# Nanobody substitutions against a DUF4873 domain

The target is a DUF4873 domain-containing protein from Yinghuangia seranimata.

Target sequence: MENYAGTATILAGGTSYPCTAELVAAEFGAGGTAEWGGRLSVEDPDTAWAVTDAADPHVRLDGGEGPFTVAEVEGDTVLRIVGAGPVPWRT

Starting nanobody, numbered sequentially along the chain: QVQLVESGGGLVQVGGSLRLSCVVSGSVSSLFFVGWYRQAPGKRREMVADIFGEDFPDYAGSVKGRFTISRDNAKKTSYLQMNNVKPEDTGVYYCRLLSRNDYWGQGTQVTVSS

Predicted complex (target, then binder):
């Protein structure tokens, strides 16, 4: 299992929000592309709502940046996300 | 065309067991996120269980220890094993697949009777 754990930045609605990322990447299916996702922890519920409401949120990591979709909000401040495109910490 | 088809719902007695299946047909790249949700009459649809990548499954507090979610990527199928069912488990159960797109099944009714 490949993962990323550390500080990160959510880019949503033209605003940057600090977060903590706990992300994993895995390959699924026969010869399928890698998928990635996990948890982004934000500082407060208003930030979680703003990110959920944004049209094209991205997460910026120490090795790159990628778009994501919010699958669930756990508690008020943890976003469960599914990423799109290449795994952003693989460069 | 991608379709999610739930099966295995029906009538079950309190304390009994039931196994739900969700078969994904059509072309999808992965089953990275698979989940089961339920909706009781008059309530919002709520998460029951999900599998996210290769992590351990997550469960709603109300079903933890009684329900088990599993996934067979080769068969493009997810399962929800429901044990020791209670009246509050009554509802329509939906499977969900989230990858590049967000797919939902049509739902299967589970009714718990005493």
């Amino acid at each position: 299992m490949e993962n990323y754990a550390g500080t990160a930045t959510i880019l949503a609605g033209g605003t940057s929000y600090p977060c903590t990322a706990e992300l994993v990447a895995a390959e699924f299916g026969a010869g399928g592309t890698a998928e990635w996702g996990g948890r982004l922890s934000v500082e407060d519920p208003d930030t979680a709502w703003a990110v959920t409401d944004a049209a094209d949120p991205h997460v910026r990591l120490d090795g790159g940046e990628g778009p994501f979709t919010v699958a669930e909000v756990e508690g008020d401040t943890v976003l469960r996300i599914v990423g799109a495109g290449p795994v952003p910490w693989r460069t | 065309q991608v379709q999610l088809v739930e099966s295995g719902g029906g009538l079950v007695q309190v304390g009994g067991s039931l196994r739900l299946s969700c078969v994904v047909s059509g072309s999808v790249s992965s089953l990275f996120f698979v989940g089961w949700y339920r909706q009781a009459p008059g309530k919002r649809r709520e998460m029951v269980a999900d599998i996210f990548g290769e992590d351990f499954p997550d469960y709603a507090g109300s079903v933890k220890g009684r329900f088990t979610i599993s996934r067979d990527n080769a068969k493009k199928t997810s399962y929800l094993q429901m044990n020791n069912v209670k009246p509050e488990d009554t509802g329509v159960y939906y499977c969900r697949l989230l990858s590049r797109n967000d797919y939902w099944g049509q739902g299967t009714q589970v009714t718990v009777s005493s």

Nothing here is measured in the laboratory: all structures and changes in binding are computer predictions.

## The CDR loops

The first mutant changes R to N at position 96, in CDR3. The starting nanobody, which serves as the template, cannot be placed reliably on the target, so R96 has no known partner. The mutant is predicted to bind worse. Its placement is also uncertain, and no contact explains the cost of the shorter, neutral side chain.

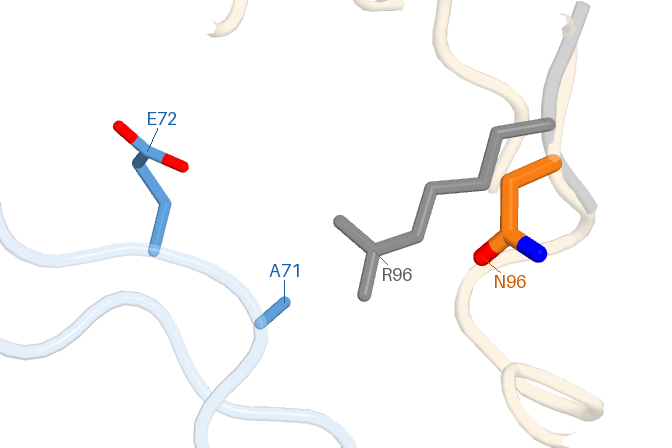
R to N at position 96 near target A71 and E72, with the old side chain gray, the new one orange and target residues blue. These views use one predicted model apiece and draw its polar contacts as dashes; the discussion ignores those that don't recur across predictions.

Further along CDR3, R to A at position 100 removes another arginine with no assignable contacts. Computed binding stays about level. The complex remains poorly defined, with no sign that this charge matters.

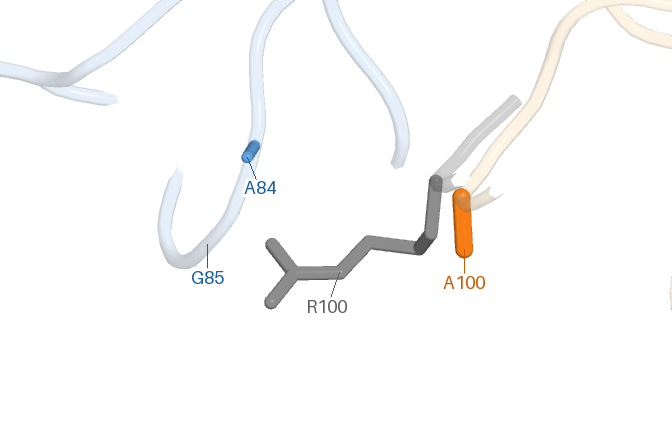
R to A at position 100, with target A84 and G85.

In CDR1, S to G at position 30 removes a small polar side chain whose partners are likewise unknown. The prediction hardly moves, and the more flexible glycine brings no settled binding mode.

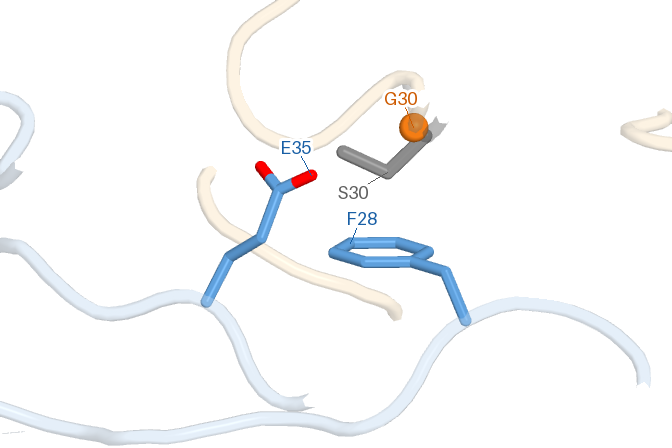
S to G at position 30, with target F28 and E35.

The neighboring serine, also unplaced, is replaced by S to I at position 29. This mutant is expected to bind much like the template. The added hydrophobic bulk yields no dependable interface.

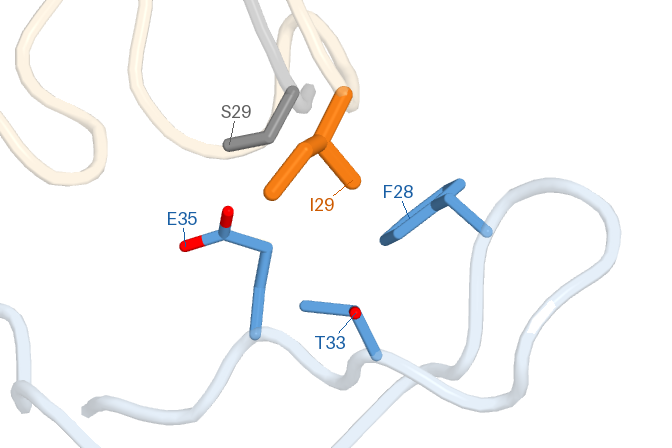
S to I at position 29, with target F28, T33 and E35.

R to M at position 96 exchanges the still unplaced arginine for a long, uncharged side chain. Computed binding goes down, and the orientation stays unresolved. Since both N and M fall short, arginine's charged, hydrogen-bonding tip may matter more than length alone.

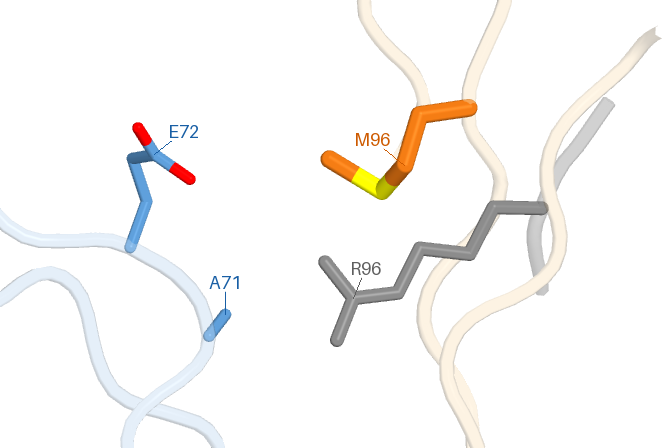
R to M at position 96, with target A71 and E72.

In CDR2, E to D at position 54 shortens an acid with no established partner. The mutant is about even with the template in the prediction and is no easier to place.

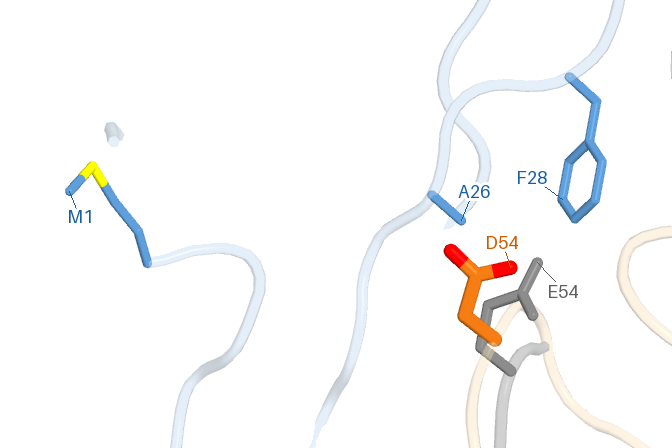
E to D at position 54, with target M1, A26 and F28.

## CDR2 and the target surface around R80

D to S at position 58 neutralizes another CDR2 acid whose contacts are undefined. The mutant is predicted to bind better and becomes the template. The complex now has a defined arrangement, in which S58 hydrogen-bonds to target R39 and E74. A hydroxyl can partner either charge, whereas aspartate would probably be repelled by E74.

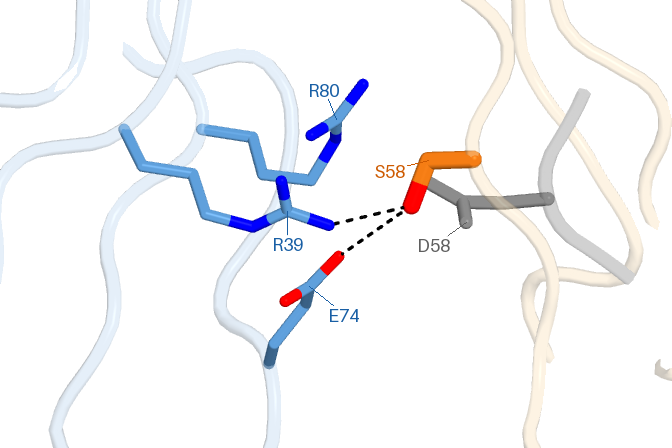
D to S at position 58, with target R39, E74 and R80.

F to A at position 52 removes a ring that lies against target G37, G38, R80 and I81. Computed binding is essentially unchanged, so the template stays. The nanobody shifts, leaving A52 only grazing target V24 and R39. Binder F32 picks up target V82, and binder F33 reaches target G38 and R39, while binder Y37, R96 and L98 lose contacts with target E72 or A71. These gains and losses may roughly cancel.

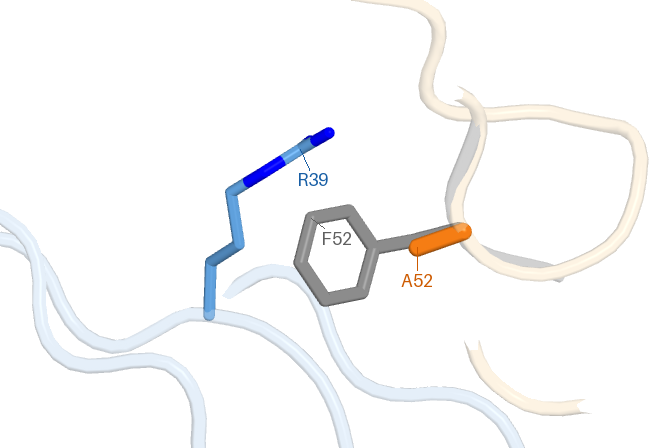
F to A at position 52, with target R39 and the old binder superimposed on the new pose.

The next mutant combines D to E at position 50 with F to I at position 56. Binder D50 forms a salt bridge with target R80, and binder F56 rests on target V24. The pair is expected to be a much weaker binder, and the model can no longer place it reliably. A longer acid could misalign the salt bridge, and isoleucine could fit poorly in the ring's place, but this mutant cannot separate the two.

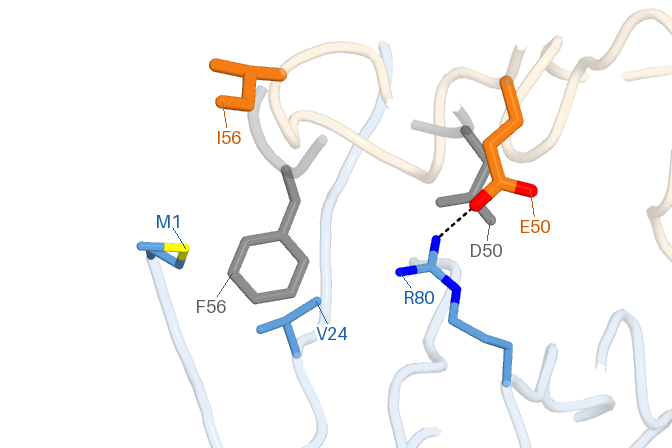
D to E at position 50 and F to I at position 56, with target M1, V24 and R80.

## The target's A71–V82 patch

F to Y at position 33 adds a hydroxyl to a CDR1 ring that touches target A71 and V82. This mutant comes out far ahead in the prediction and is carried forward as the template. Y33 keeps both partners and shows no new hydrogen bond. The gains lie elsewhere: binder E54 meets target F28, and binder F56 adds target E22 and G38. The tyrosine may seat CDR2 more closely, although its own contacts do not explain so large an effect.

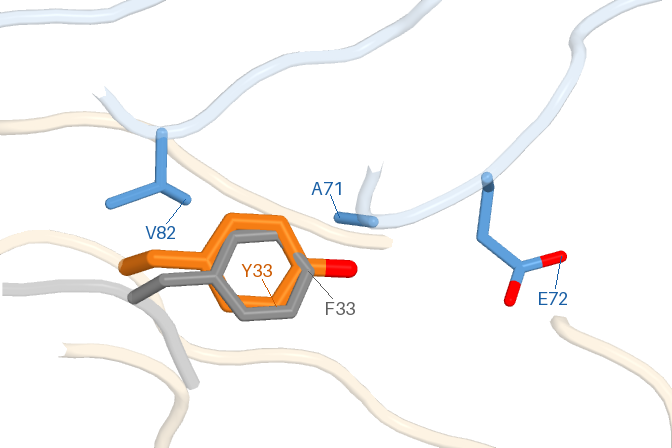
F to Y at position 33, with target A71, E72 and V82.

## The CDR2 contact surface and neighboring loops

D to E at position 55 lengthens a CDR2 acid that only brushes target M1. The mutant is predicted to bind worse, even though E55 makes fuller contact with M1. That contact does not account for the decline, and a possibly mobile chain terminus may offer little to hold.

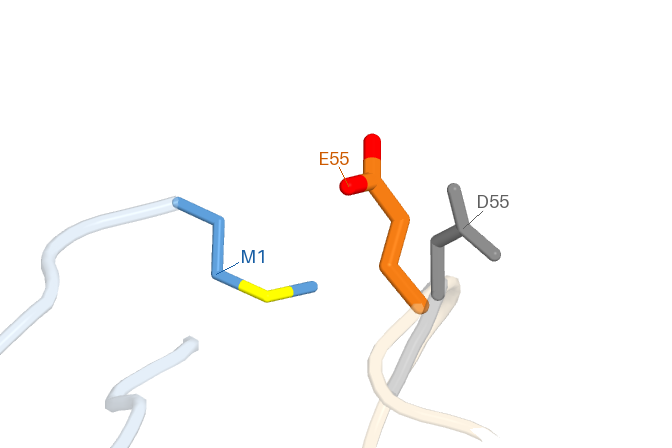
D to E at position 55, with target M1.

S to G at position 30 is now paired with S to D at position 58. In this template, binder S30 touches target E35, while binder S58 lies against target R80 and hydrogen-bonds to it and to E74. Computed binding goes down sharply. G30 just skims target F28, and D58 stays against R80 but loses the hydrogen bonds and puts a negative charge near E74. Binder F32 gains target A26, but the CDR2 contacts that arrived with Y33 disappear. Repulsion fits the earlier result at position 58, though glycine may contribute.

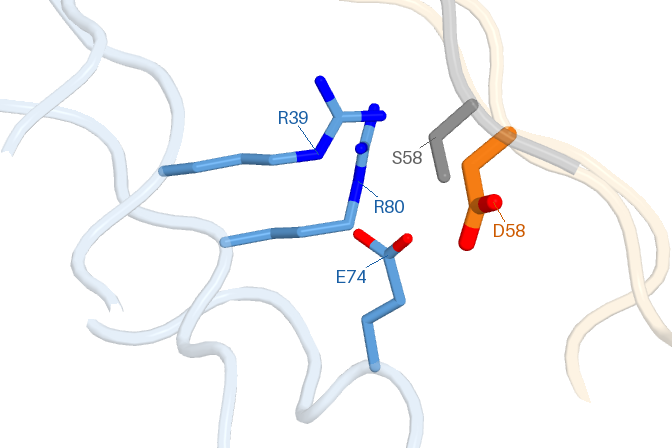
S to D at position 58, with target R39, E74 and R80.

F to I at position 56 is next made alone, replacing a ring that spans target E22, V24, G38 and R39. The mutant comes out far behind in the prediction. I56 holds no lasting contact, binder F52 loses target G37 and G38, and binder E54 leaves target F28. New contacts from binder S30 to target F28 and binder F52 to target V82 do not compensate. A broad, flat ring probably covers this surface in a way that branched isoleucine cannot.

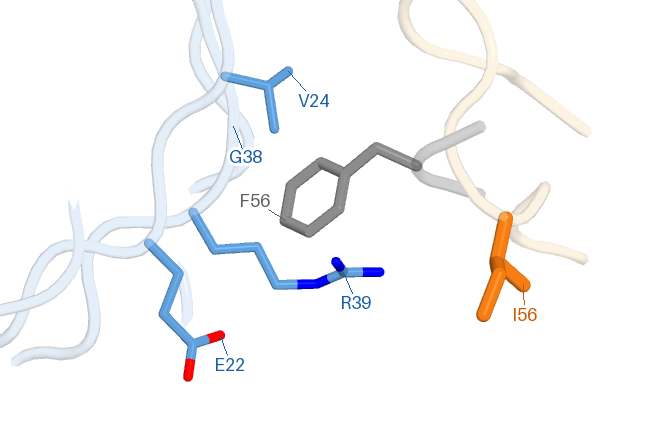
F to I at position 56, with target E22, V24, G38 and R39.

F to Y at position 56 adds a hydroxyl to the same ring, with the same starting partners. It is expected to be a weaker binder. Y56 hydrogen-bonds to the backbone of target E22 and retains V24 and G38, but no longer lies against E22 or R39. Accommodating the hydroxyl may pull the ring from its best position, costing more than the bond returns.

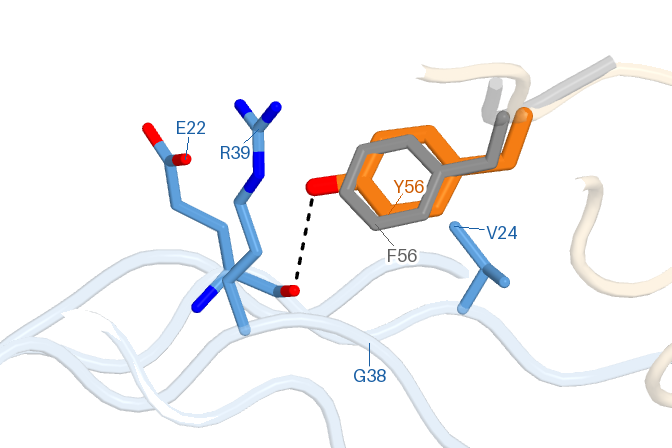
F to Y at position 56, with target E22, V24, G38 and R39.

Another mutant joins E to T at position 54 with R to K at position 96. Binder E54 leans on target F28, and binder R96 hydrogen-bonds to the backbone of target A71. The pair is predicted to bind much worse. K96 preserves that bond, but T54 scarcely reaches F28. In CDR1, binder S30 loses target E35 and binder F32 loses target V24. The interface appears to loosen, and either substitution could be responsible.

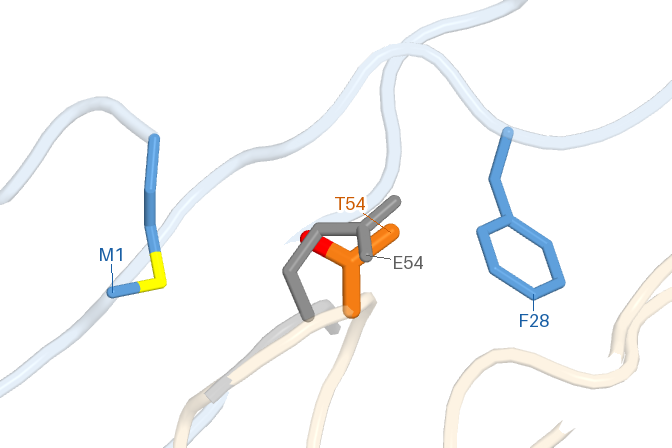
E to T at position 54, with target M1 and F28.

In CDR3, S to T at position 99 enlarges a residue with no persistent target contact. Computed binding is much the same. T99 also stays clear of the target, so its extra methyl group probably has nothing to engage.

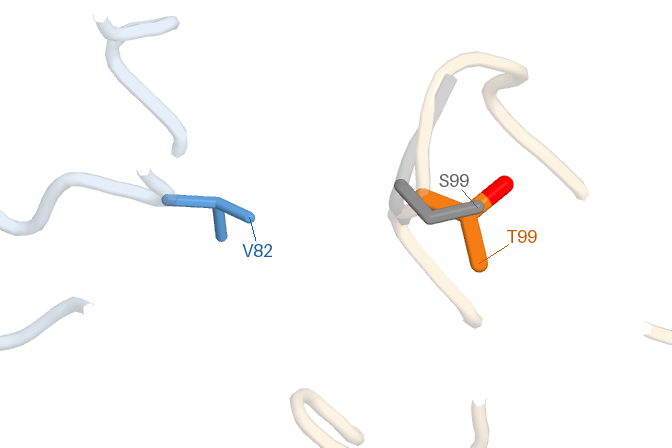
S to T at position 99, with target V82.

## The target's G37–G38 strand segment

F to I at position 52 is combined with P to I at position 57. Binder F52 covers target G37, G38, R80 and I81, and the backbone of binder P57 hydrogen-bonds to target R39. Computed binding goes up, and this mutant becomes the template. I52 keeps all of those partners except I81, while I57 loses the hydrogen bond and only brushes R80. Binder S30 moves from target E35 to F28, which binder E54 leaves. Binder F32 gains target A26, and binder D55 gains target V24. A smaller residue at 52 or a backbone freed from proline may let the loops settle, but neither substitution is tested alone.

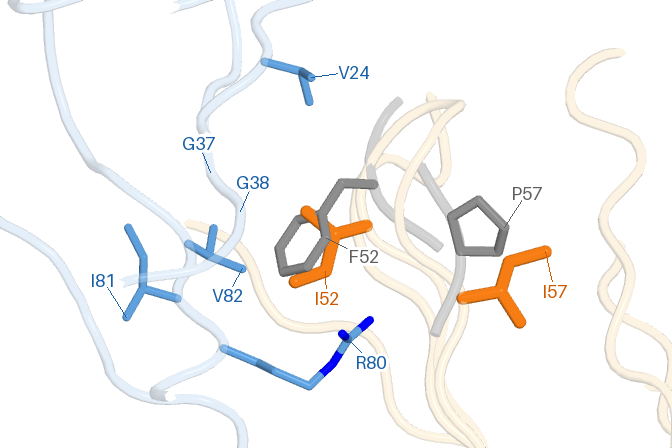
F to I at position 52 and P to I at position 57, with target V24, G37, G38, R80, I81 and V82.

I to Y at position 52 is paired with R to Y at position 96. Binder I52 sits against target G37, G38 and R80, and binder R96 bonds to the backbone of target A71. This mutant is expected to be a far weaker binder. Y52 trades R80 for I81 and hydrogen-bonds to the target backbone at G38 and I81, while Y96 touches A71 without a hydrogen bond. Binder E54 and R71 reach target F28, and binder S58 bonds to target R80. However, binder S30 loses target F28, and binder F32 loses target V24 and A26. Displacement of CDR1 and the missing bond at 96 may outweigh the gains, with each tyrosine's share unknown.

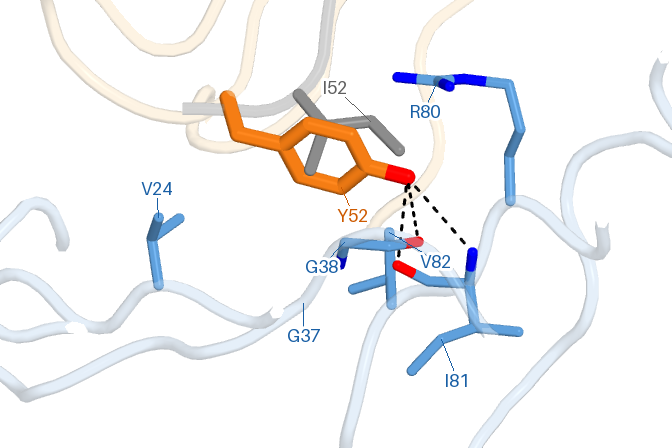
I to Y at position 52, with target V24, G37, G38, R80, I81 and V82.

## The resulting interface

The best design carries Y33, I52, I57 and S58. It is predicted to bind far better than the starting nanobody, with a confidently modelled interface.

Final sequence: QVQLVESGGGLVQVGGSLRLSCVVSGSVSSLFYVGWYRQAPGKRREMVADIIGEDFISYAGSVKGRFTISRDNAKKTSYLQMNNVKPEDTGVYYCRLLSRNDYWGQGTQVTVSS

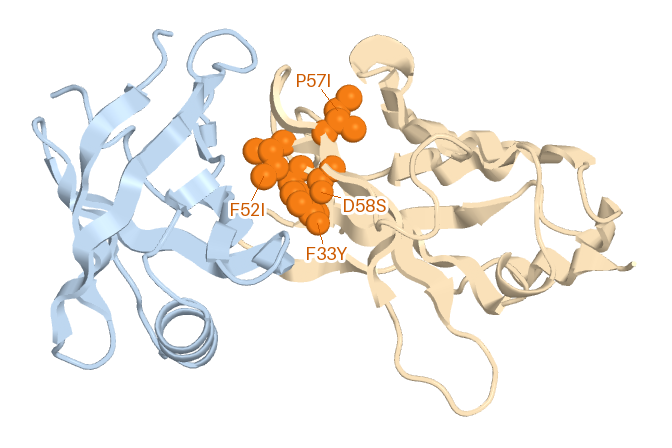
The final complex, with the target pale blue, the binder pale orange and side chains that differ from the start as orange spheres.

The predictions favor a binder that lays rings and hydrophobic side chains across the target's strands. Position 56 suits phenylalanine, covering target E22, V24, G38 and R39, and position 33 suits tyrosine over target A71 and V82. Binder L98 shares that patch and adds target T69, while binder F32 spans target V24, A26, F28 and E35 through G37. Neither is varied, so their importance rests on contacts alone. Isoleucine fits at 52 against the target's glycines, with its benefit seen only alongside I57.

Among polar residues, the predictions favor small, neutral serine at 58, and keeping the D50 salt bridge to target R80 and the R96 bond to the backbone of target A71. Framework Y37 and M47, also unvaried, meet target E72.

The predictions argue against an acid at 58 near target E74, isoleucine or tyrosine at 56, a longer acid at 55, and asparagine or methionine at 96. They also disfavor the pairs E50 with I56, T54 with K96, and Y52 with Y96. An added hydrogen bond is not expected to help when it comes at the expense of the surrounding packing.